# Minibinder mutants against a DUF2384 domain-containing protein

The target was a DUF2384 domain-containing protein.

Target sequence: MQRPVAAAAAAENAVITKATLRAADMLDITARTLALVIGVSEATISRMRRQEFLLERGTKPFELAVLFVRLFRSLDAIVGGDETVARAWLKNPNTTLDGTPLEKILTIAGLVDVIAYLDSRRALV

Starting binder sequence: NLFSEGENGLMSKEQYKELEEFIDGLFSDDPEERRRYLRRRYRRRKKRLTKREMLRILKGPGKEEEIDEILRQR

The two are predicted to dock like this:
Amino acid sequence: MQRPVAAAAAAENAVITKATLRAADMLDITARTLALVIGVSEATISRMRRQEFLLERGTKPFELAVLFVRLFRSLDAIVGGDETVARAWLKNPNTTLDGTPLEKILTIAGLVDVIAYLDSRRALV
Amino acid sequence: NLFSEGENGLMSKEQYKELEEFIDGLFSDDPEERRRYLRRRYRRRKKRLTKREMLRILKGPGKEEEIDEILRQR
């Protein structure tokens, strides 16, 4: 199915918004935590879930959400859809990362570090 | 790499299509469609990985006690 050219930017905003919410749900990440990761309010997360708000290309929340989705895809490339392993790894201390991945992603530097870590590990699969 | 950025740091149209297909497949409401998608997506794996094998990849060598602790939390 082809999308109209005039709606391409809106479609991209919708894809990232959906991916962010689905990834957070699979990883059992709370609205509060997701809000901190992508730099929005919990109220904005609630509006996203009600389809009353789309992350907008060119904004910082959109850029952070793209990084969060990259994290999710790198993690899923290793766990192959296994929610139990993904959730457990995310929430447990990791001595190589010098902390718990879920806590690390609350800062931009930590989010980037976790993505790089996962990308290096997925290359071994 | 599906997340390789274009010239201005944005995903290409092809990358958005791939992402949407990934999300729709992984989270399809139809269990048969989800299973078919996962089979296609991970076809190149030599064998299905066990949870322990996944955790070894995720944590690195020498972390068997950490892995044991995680597997016990069930």
């Amino acid at each position: 199915m082809q999308r109209p050219v005039a709606a391409a930017a809106a479609a991209e905003n919708a894809v990232i918004t959906k991916a962010t919410l689905r990834a957070a749900d699979m990883l059992d990440i709370t609205a509060r935590t997701l809000a901190l990761v992508i730099g929005v309010s919990e109220a904005t997360i609630s509006r996203m879930r009600r389809q009353e708000f789309l992350l907008e290309r060119g904004t910082k929340p959109f850029e952070l959400a793209v990084l969060f989705v990259r994290l999710f895809r790198s993690l899923d490339a290793i766990v192959g859809g296994d929610e139990t392993v993904a959730r457990a790894w995310l929430k447990n201390p990791n001595t190589t990362l010098d902390g718990t991945p879920l806590e690390k992603i609350l800062t931009i530097a930590g989010l980037v570090d976790v993505i790089a870590y996962l990308d290096s590990r997925r290359a071994l699969v | 790499n599906l997340f390789s950025e274009g010239e201005n740091g944005l995903m290409s149209k092809e990358q958005y299509k791939e992402l949407e297909e990934f999300i729709d497949g992984l989270f399809s409401d139809d269990p048969e469609e989800r299973r078919r998608y996962l089979r296609r997506r991970y076809r190149r794996r030599k064998k299905r990985l066990t949870k322990r094998e996944m955790l070894r990849i995720l944590k690195g060598p020498g972390k068997e006690e950490e892995i044991d602790e995680i597997l016990r939390q069930r």

All structures and binding outcomes here were computed, with no measurements behind them.

## Helix 3 and the chain ends

The first mutant carried M54F in binder helix 3, where methionine lay against target V79, D82 and V85. It was predicted to bind more weakly than the starting binder, which remained the working design. Phenylalanine kept those neighbours and added target I78, but binder F22, L26 and Y42 lost contacts around target F72 and D76. The rigid ring may have fitted only at the expense of packing elsewhere.

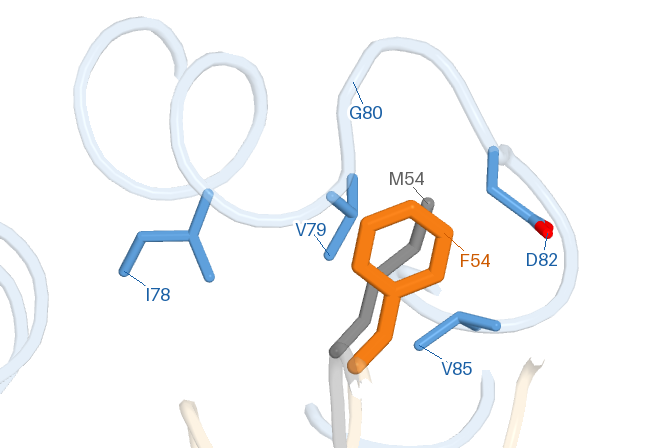
M54F, with the old side chain in gray, the new one in orange, and target I78, V79, G80, D82 and V85 in blue. Here and below, any dashes link polar atoms that lie close in one sampled model; the text follows the consensus of the predictions, so the two can differ.

Q73R replaced a helix 4 glutamine that hydrogen-bonded to target N92. With this mutation, the modelled complex was about as tight as before. Arginine also bonded to N92, so either long polar side chain apparently served. The working design kept glutamine.

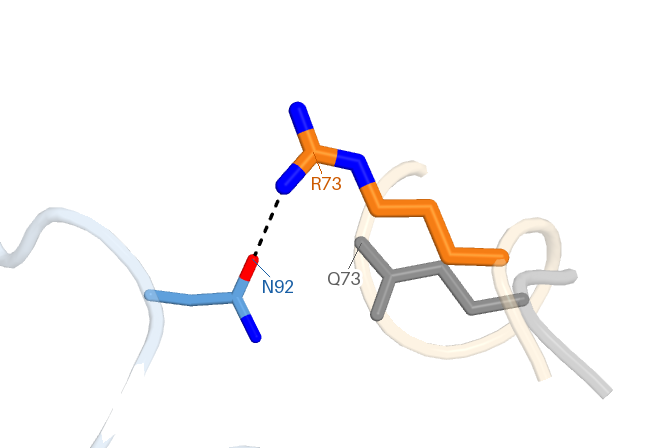
Q73R beside target N92.

L2H changed a leucine in the binder's N-terminal loop that rested on target R73. Predicted affinity stayed about the same, and leucine was retained. Histidine only grazed target R70, and binder R74 lost touch with target T84, suggesting that neither original contact contributed much.

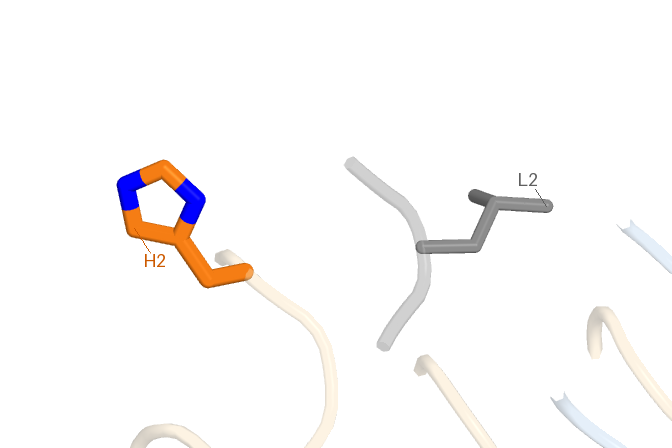
L2H, with the old binder overlaid on the new pose.

## Helix 1

Y16N removed a helix 1 tyrosine that contacted target E12, V15, I16 and F62. The mutant was predicted to perform on par with the working design and was not adopted. Asparagine had no lasting contact, and binder L19 and E20 lost packing too. However, binder F27 reached target A19, and binder D29 formed salt bridges with target K18 and R22, which may have offset the losses.

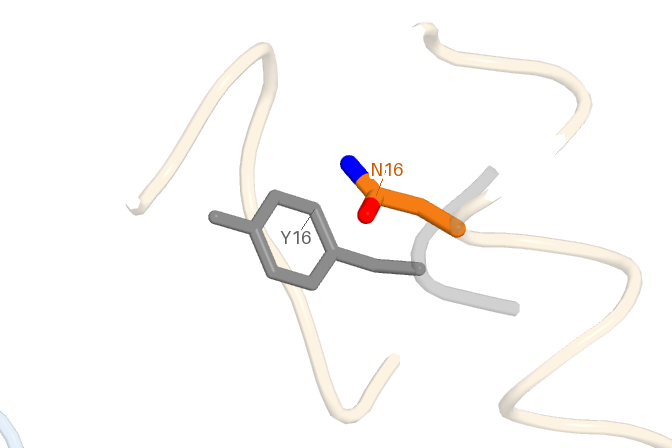
Y16N, with the earlier binder superposed on the mutant's pose.

D24L replaced a helix 1 aspartate that formed a salt bridge with target K18. In silico, the mutation raised affinity, and this mutant became the working design. Leucine made no steady contact of its own, but the binder shifted: its L2 met target E12 and V15 and its F3 met target I16, while its Y16 and L19 gave up contacts on that patch. The benefit may have come from this reseating.

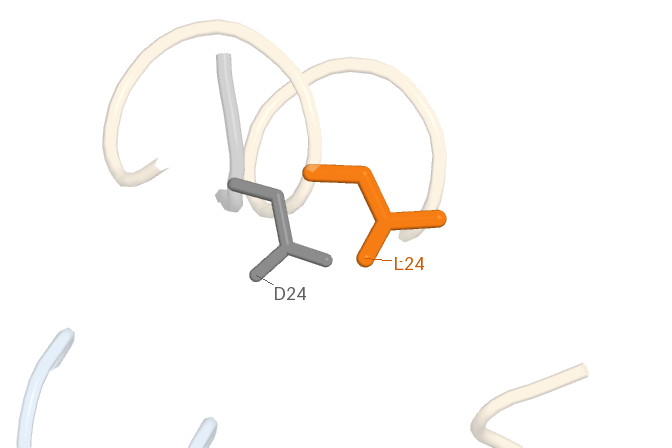
D24L, with the old binder laid over the new pose.

L19I altered a helix 1 leucine that now sat against target V69, R70 and R73. The mutant was predicted to bind worse and was dropped. Isoleucine kept R70 and R73 but lost V69. Binder M11 gained target V66, while binder L2 and F3 left the patch around target V15. Isoleucine branches closer to the backbone, which probably suited this helical site less well.

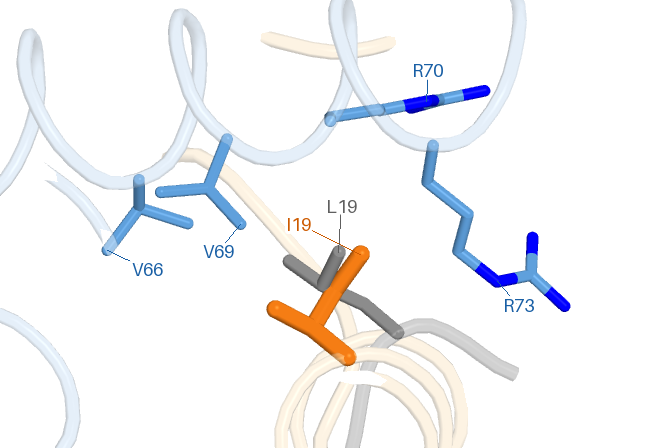
L19I among target V66, V69, R70 and R73.

I23R put a charge in place of a helix 1 isoleucine nestled against target A19 and V69. This binder was computed to bind far more weakly than the working design. Arginine lay against target K18 instead, and binder L2 and F3 lost their hold, although binder M11, Y16 and L19 gained contacts. The small nonpolar patch likely could not accommodate a long, charged side chain.

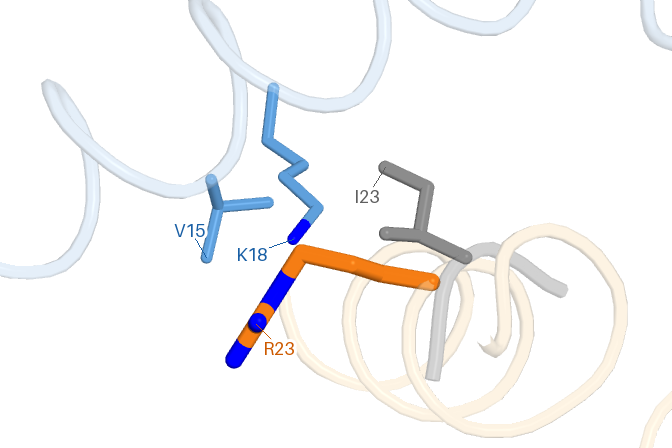
I23R near target V15 and K18, with the old binder overlaid on the new pose.

## The hydrophobic face of helix 3

L58T shortened a helix 3 leucine that packed against target L75, I78 and W89, while its backbone hydrogen-bonded to target W89 and Y117. With threonine introduced, the predicted complex was much weaker, so leucine stayed. The backbone bonds and the packing against I78 and W89 survived, but the L75 contact disappeared, as did a hydrogen bond from binder R41 to target R73. Threonine was probably too short and polar to fill the pocket.

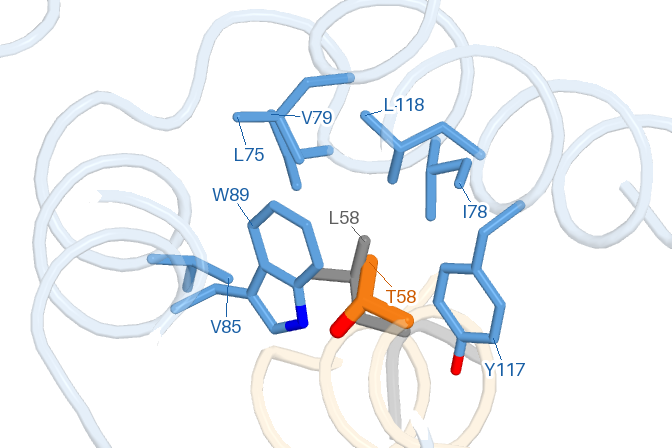
L58T surrounded by target L75, I78, V79, V85, W89, Y117 and L118.

M54L exchanged the methionine lying against target V79, D82 and V85. Predicted affinity went down, and the mutation was set aside. Leucine touched the same residues, but contacts elsewhere lapsed, including binder I57 with target R121. Together with M54F, this suggested that the site preferred methionine's flexible, unbranched shape and that hydrophobicity alone was insufficient.

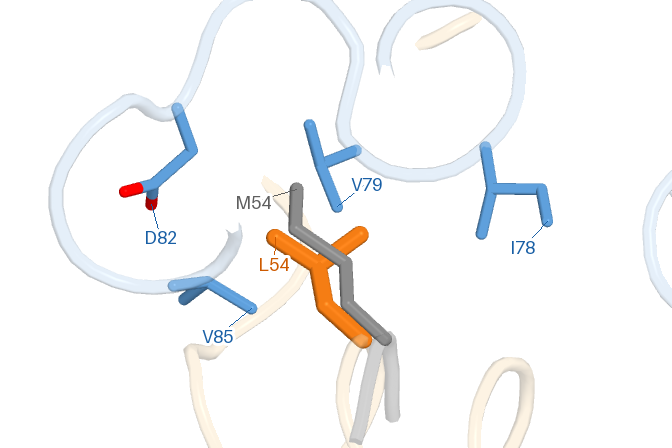
M54L beside target I78, V79, D82 and V85.

## The terminal loops

R74L replaced the binder's C-terminal arginine, which had no stable target contact in the working design. The mutant performed better in the predictions and became the working design, now carrying D24L and R74L. Leucine settled against target T84. Threonine offers a methyl group for nonpolar packing, which plausibly suited leucine better than a mobile, charged arginine.

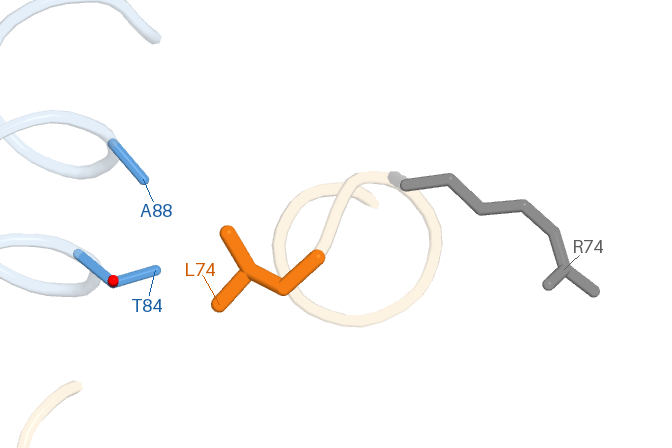
R74L near target T84 and A88, with the old binder superposed on the new pose.

L2V trimmed the N-terminal loop leucine, which by then leaned on target V15. In silico, affinity was essentially unaltered, and the mutation was not kept. Valine found no regular partner, binder Y16 gained target V66, and binder R45 lost its bond to the backbone of target A77. As with histidine, the result implied that little depended on this side chain.

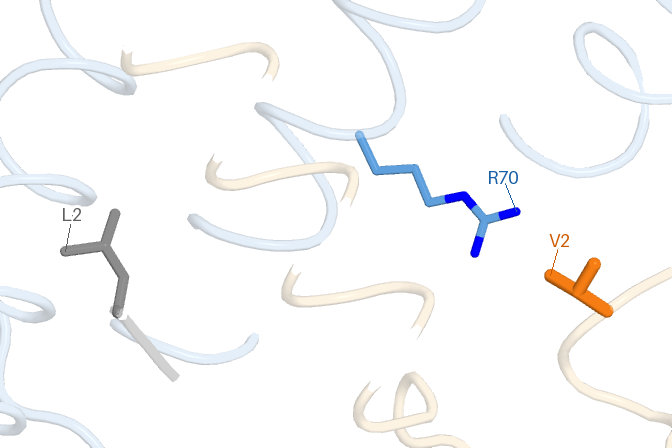
L2V and target R70, with the old binder overlaid on the new pose.

M11F changed a loop methionine that only brushed target V66 and R70. The mutant was expected to bind worse than the working design and was discarded. Phenylalanine made fuller contact, with target L67 and R70, and a close approach between the positive charges of binder R41 and target R73 disappeared. Both changes looked favorable, so the contacts did not explain the result.

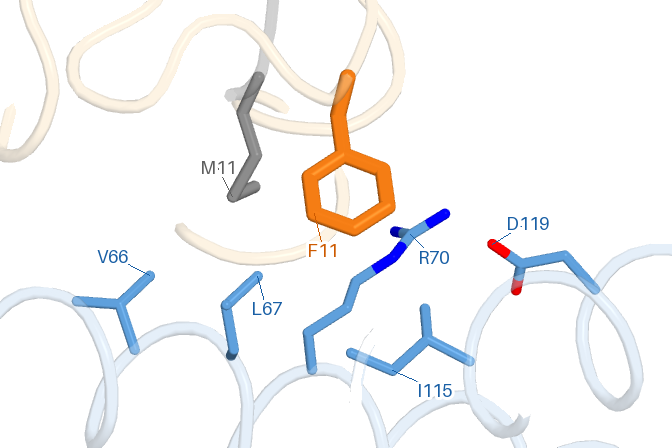
M11F with target V66, L67, R70, I115 and D119.

## Around target F72 and W89

L26Y replaced a helix 1 leucine that touched target F72. This binder was predicted to bind more strongly, and L26Y joined D24L and R74L in the working design. Tyrosine kept F72, extended to target M26 and D76, and hydrogen-bonded to D76. It seemed to match a mixed surface, offering a ring to the nonpolar residues and a hydroxyl to the carboxylate.

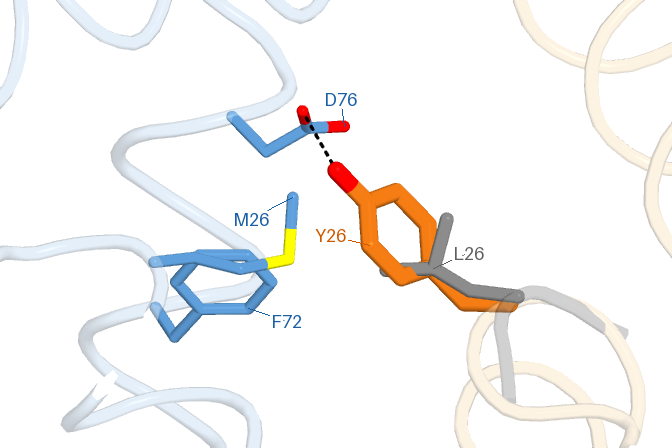
L26Y beside target M26, F72 and D76.

L58D put aspartate in place of the helix 3 leucine held by target L75, I78 and W89. When it was introduced, the modelled complex was far weaker, and the working design stood. Aspartate retained only the packing against W89, and its backbone no longer bonded to target W89 or Y117. The pose shifted, and binder Y26, Y42 and R45 lost hydrogen bonds. Burying a charge is costly, and, like threonine, aspartate probably left the hydrophobic pocket underfilled.

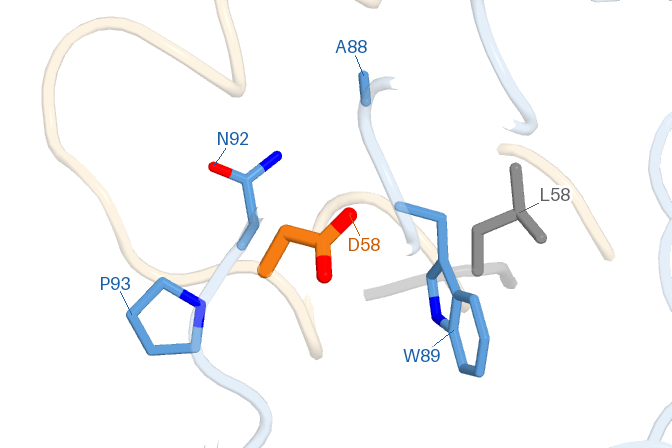
L58D near target A88, W89, N92 and P93, with the old binder laid over the new pose.

## Across the binder's helices and N-terminus

L24I changed the leucine introduced earlier in helix 1, which had since come to rest on target V15. The mutant was predicted to perform on par with the working design, so leucine remained. Isoleucine had no persistent contact, but binder I23 picked up target V15 and binder Y16 reached target V66. Those contacts may have compensated, making leucine's exact shape unimportant here.

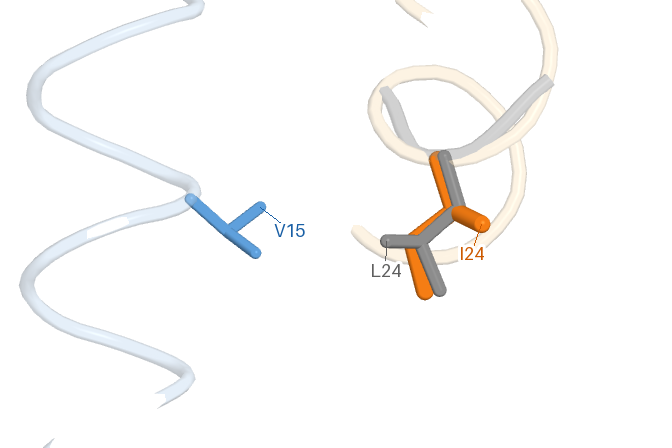
L24I next to target V15.

R34K swapped a helix 2 arginine that made only glancing contact with target M26. In silico, it left affinity about where it was, and it was not carried forward. Lysine preserved the charge without steadily engaging the target. Binder Y26 lost its hydrogen bond to target D76, hinting that the tyrosine's benefit did not rest on that bond alone.

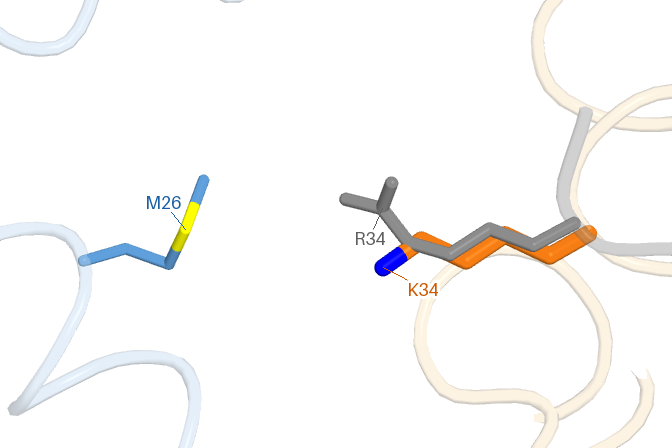
R34K near target M26.

N1Q lengthened the binder's first residue, which had no consistent contact with the target. The mutant was predicted to bind about as well, and asparagine stayed. Glutamine was equally unengaged, which probably explained why exchanging one amide for another mattered so little.

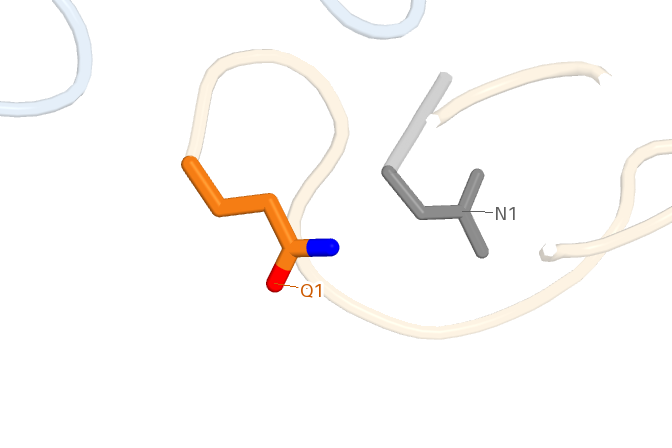
N1Q, with the earlier binder superposed on the new pose.

K51Y replaced a helix 3 lysine that formed a salt bridge with target D82 and touched target V85. This binder was computed to bind about as strongly as the working design and was not adopted. Tyrosine hydrogen-bonded to D82 and lay across target D82, T84 and V85. Meanwhile, binder Y42 lost packing, and binder L58 and K59 lost backbone bonds to target W89 and T96, respectively. The gains and losses apparently balanced.

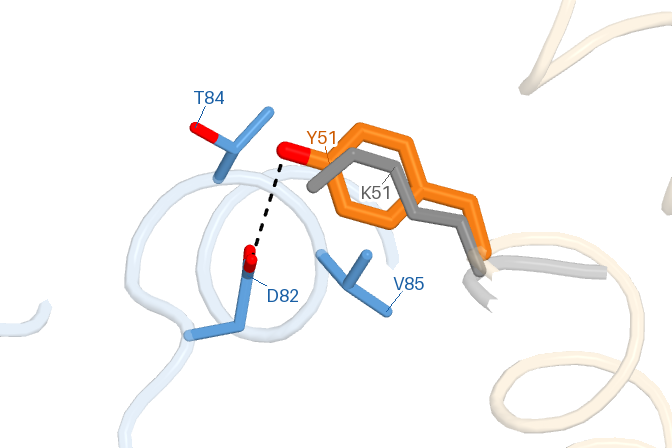
K51Y beside target D82, T84 and V85.

I70L altered a helix 4 isoleucine resting against target N92. With leucine in place, the predicted complex was not appreciably different in strength, and the working design was unchanged. Leucine kept N92 and added target A88, a contact that was presumably too minor to matter.

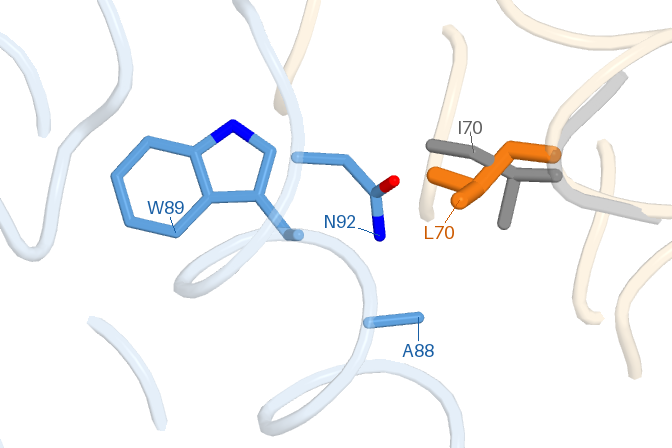
I70L with target A88, W89 and N92.

## The interface as a whole

The best design carried D24L, R74L and L26Y. It was predicted to bind far better than the starting binder, and its interface was modelled with confidence.

Final binder sequence: NLFSEGENGLMSKEQYKELEEFILGYFSDDPEERRRYLRRRYRRRKKRLTKREMLRILKGPGKEEEIDEILRQL

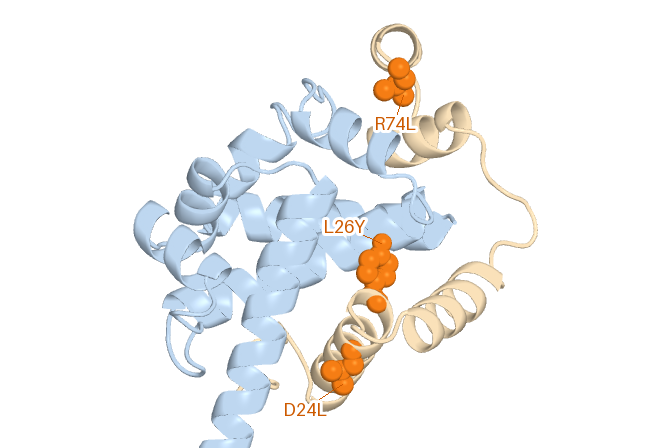
The whole final complex, with the target in pale blue, the binder in pale orange and the side chains that differ from the start as orange spheres.

The predictions favored well-fitted nonpolar side chains on binder helices 1 and 3. On helix 1, these were L19 against target V69, R70 and R73, and I23 against target A19 and V69. On helix 3, they were the flexible M54 against target V79 and V85, and L58 in the pocket formed by target L75, I78 and W89. Binder F22, F27, Y42, R45 and I57 also lined the interface, but their importance was not tested.

Around this core, the predictions preferred tyrosine at binder position 26, spanning target M26, F72 and D76. They also favored leucine or isoleucine over aspartate at position 24, and leucine at position 74 beside target T84. Binder positions 1, 2, 16, 34, 51, 70 and 73 tolerated the substitutions tried.

The changes to avoid, judging by predicted affinity, were above all a charged side chain such as arginine at position 23 and a short polar or charged one at position 58. Even nonpolar replacements were unfavorable at positions 11, 19 and 54, so neither a conservative swap nor a larger ring with extra contacts was reliably safe.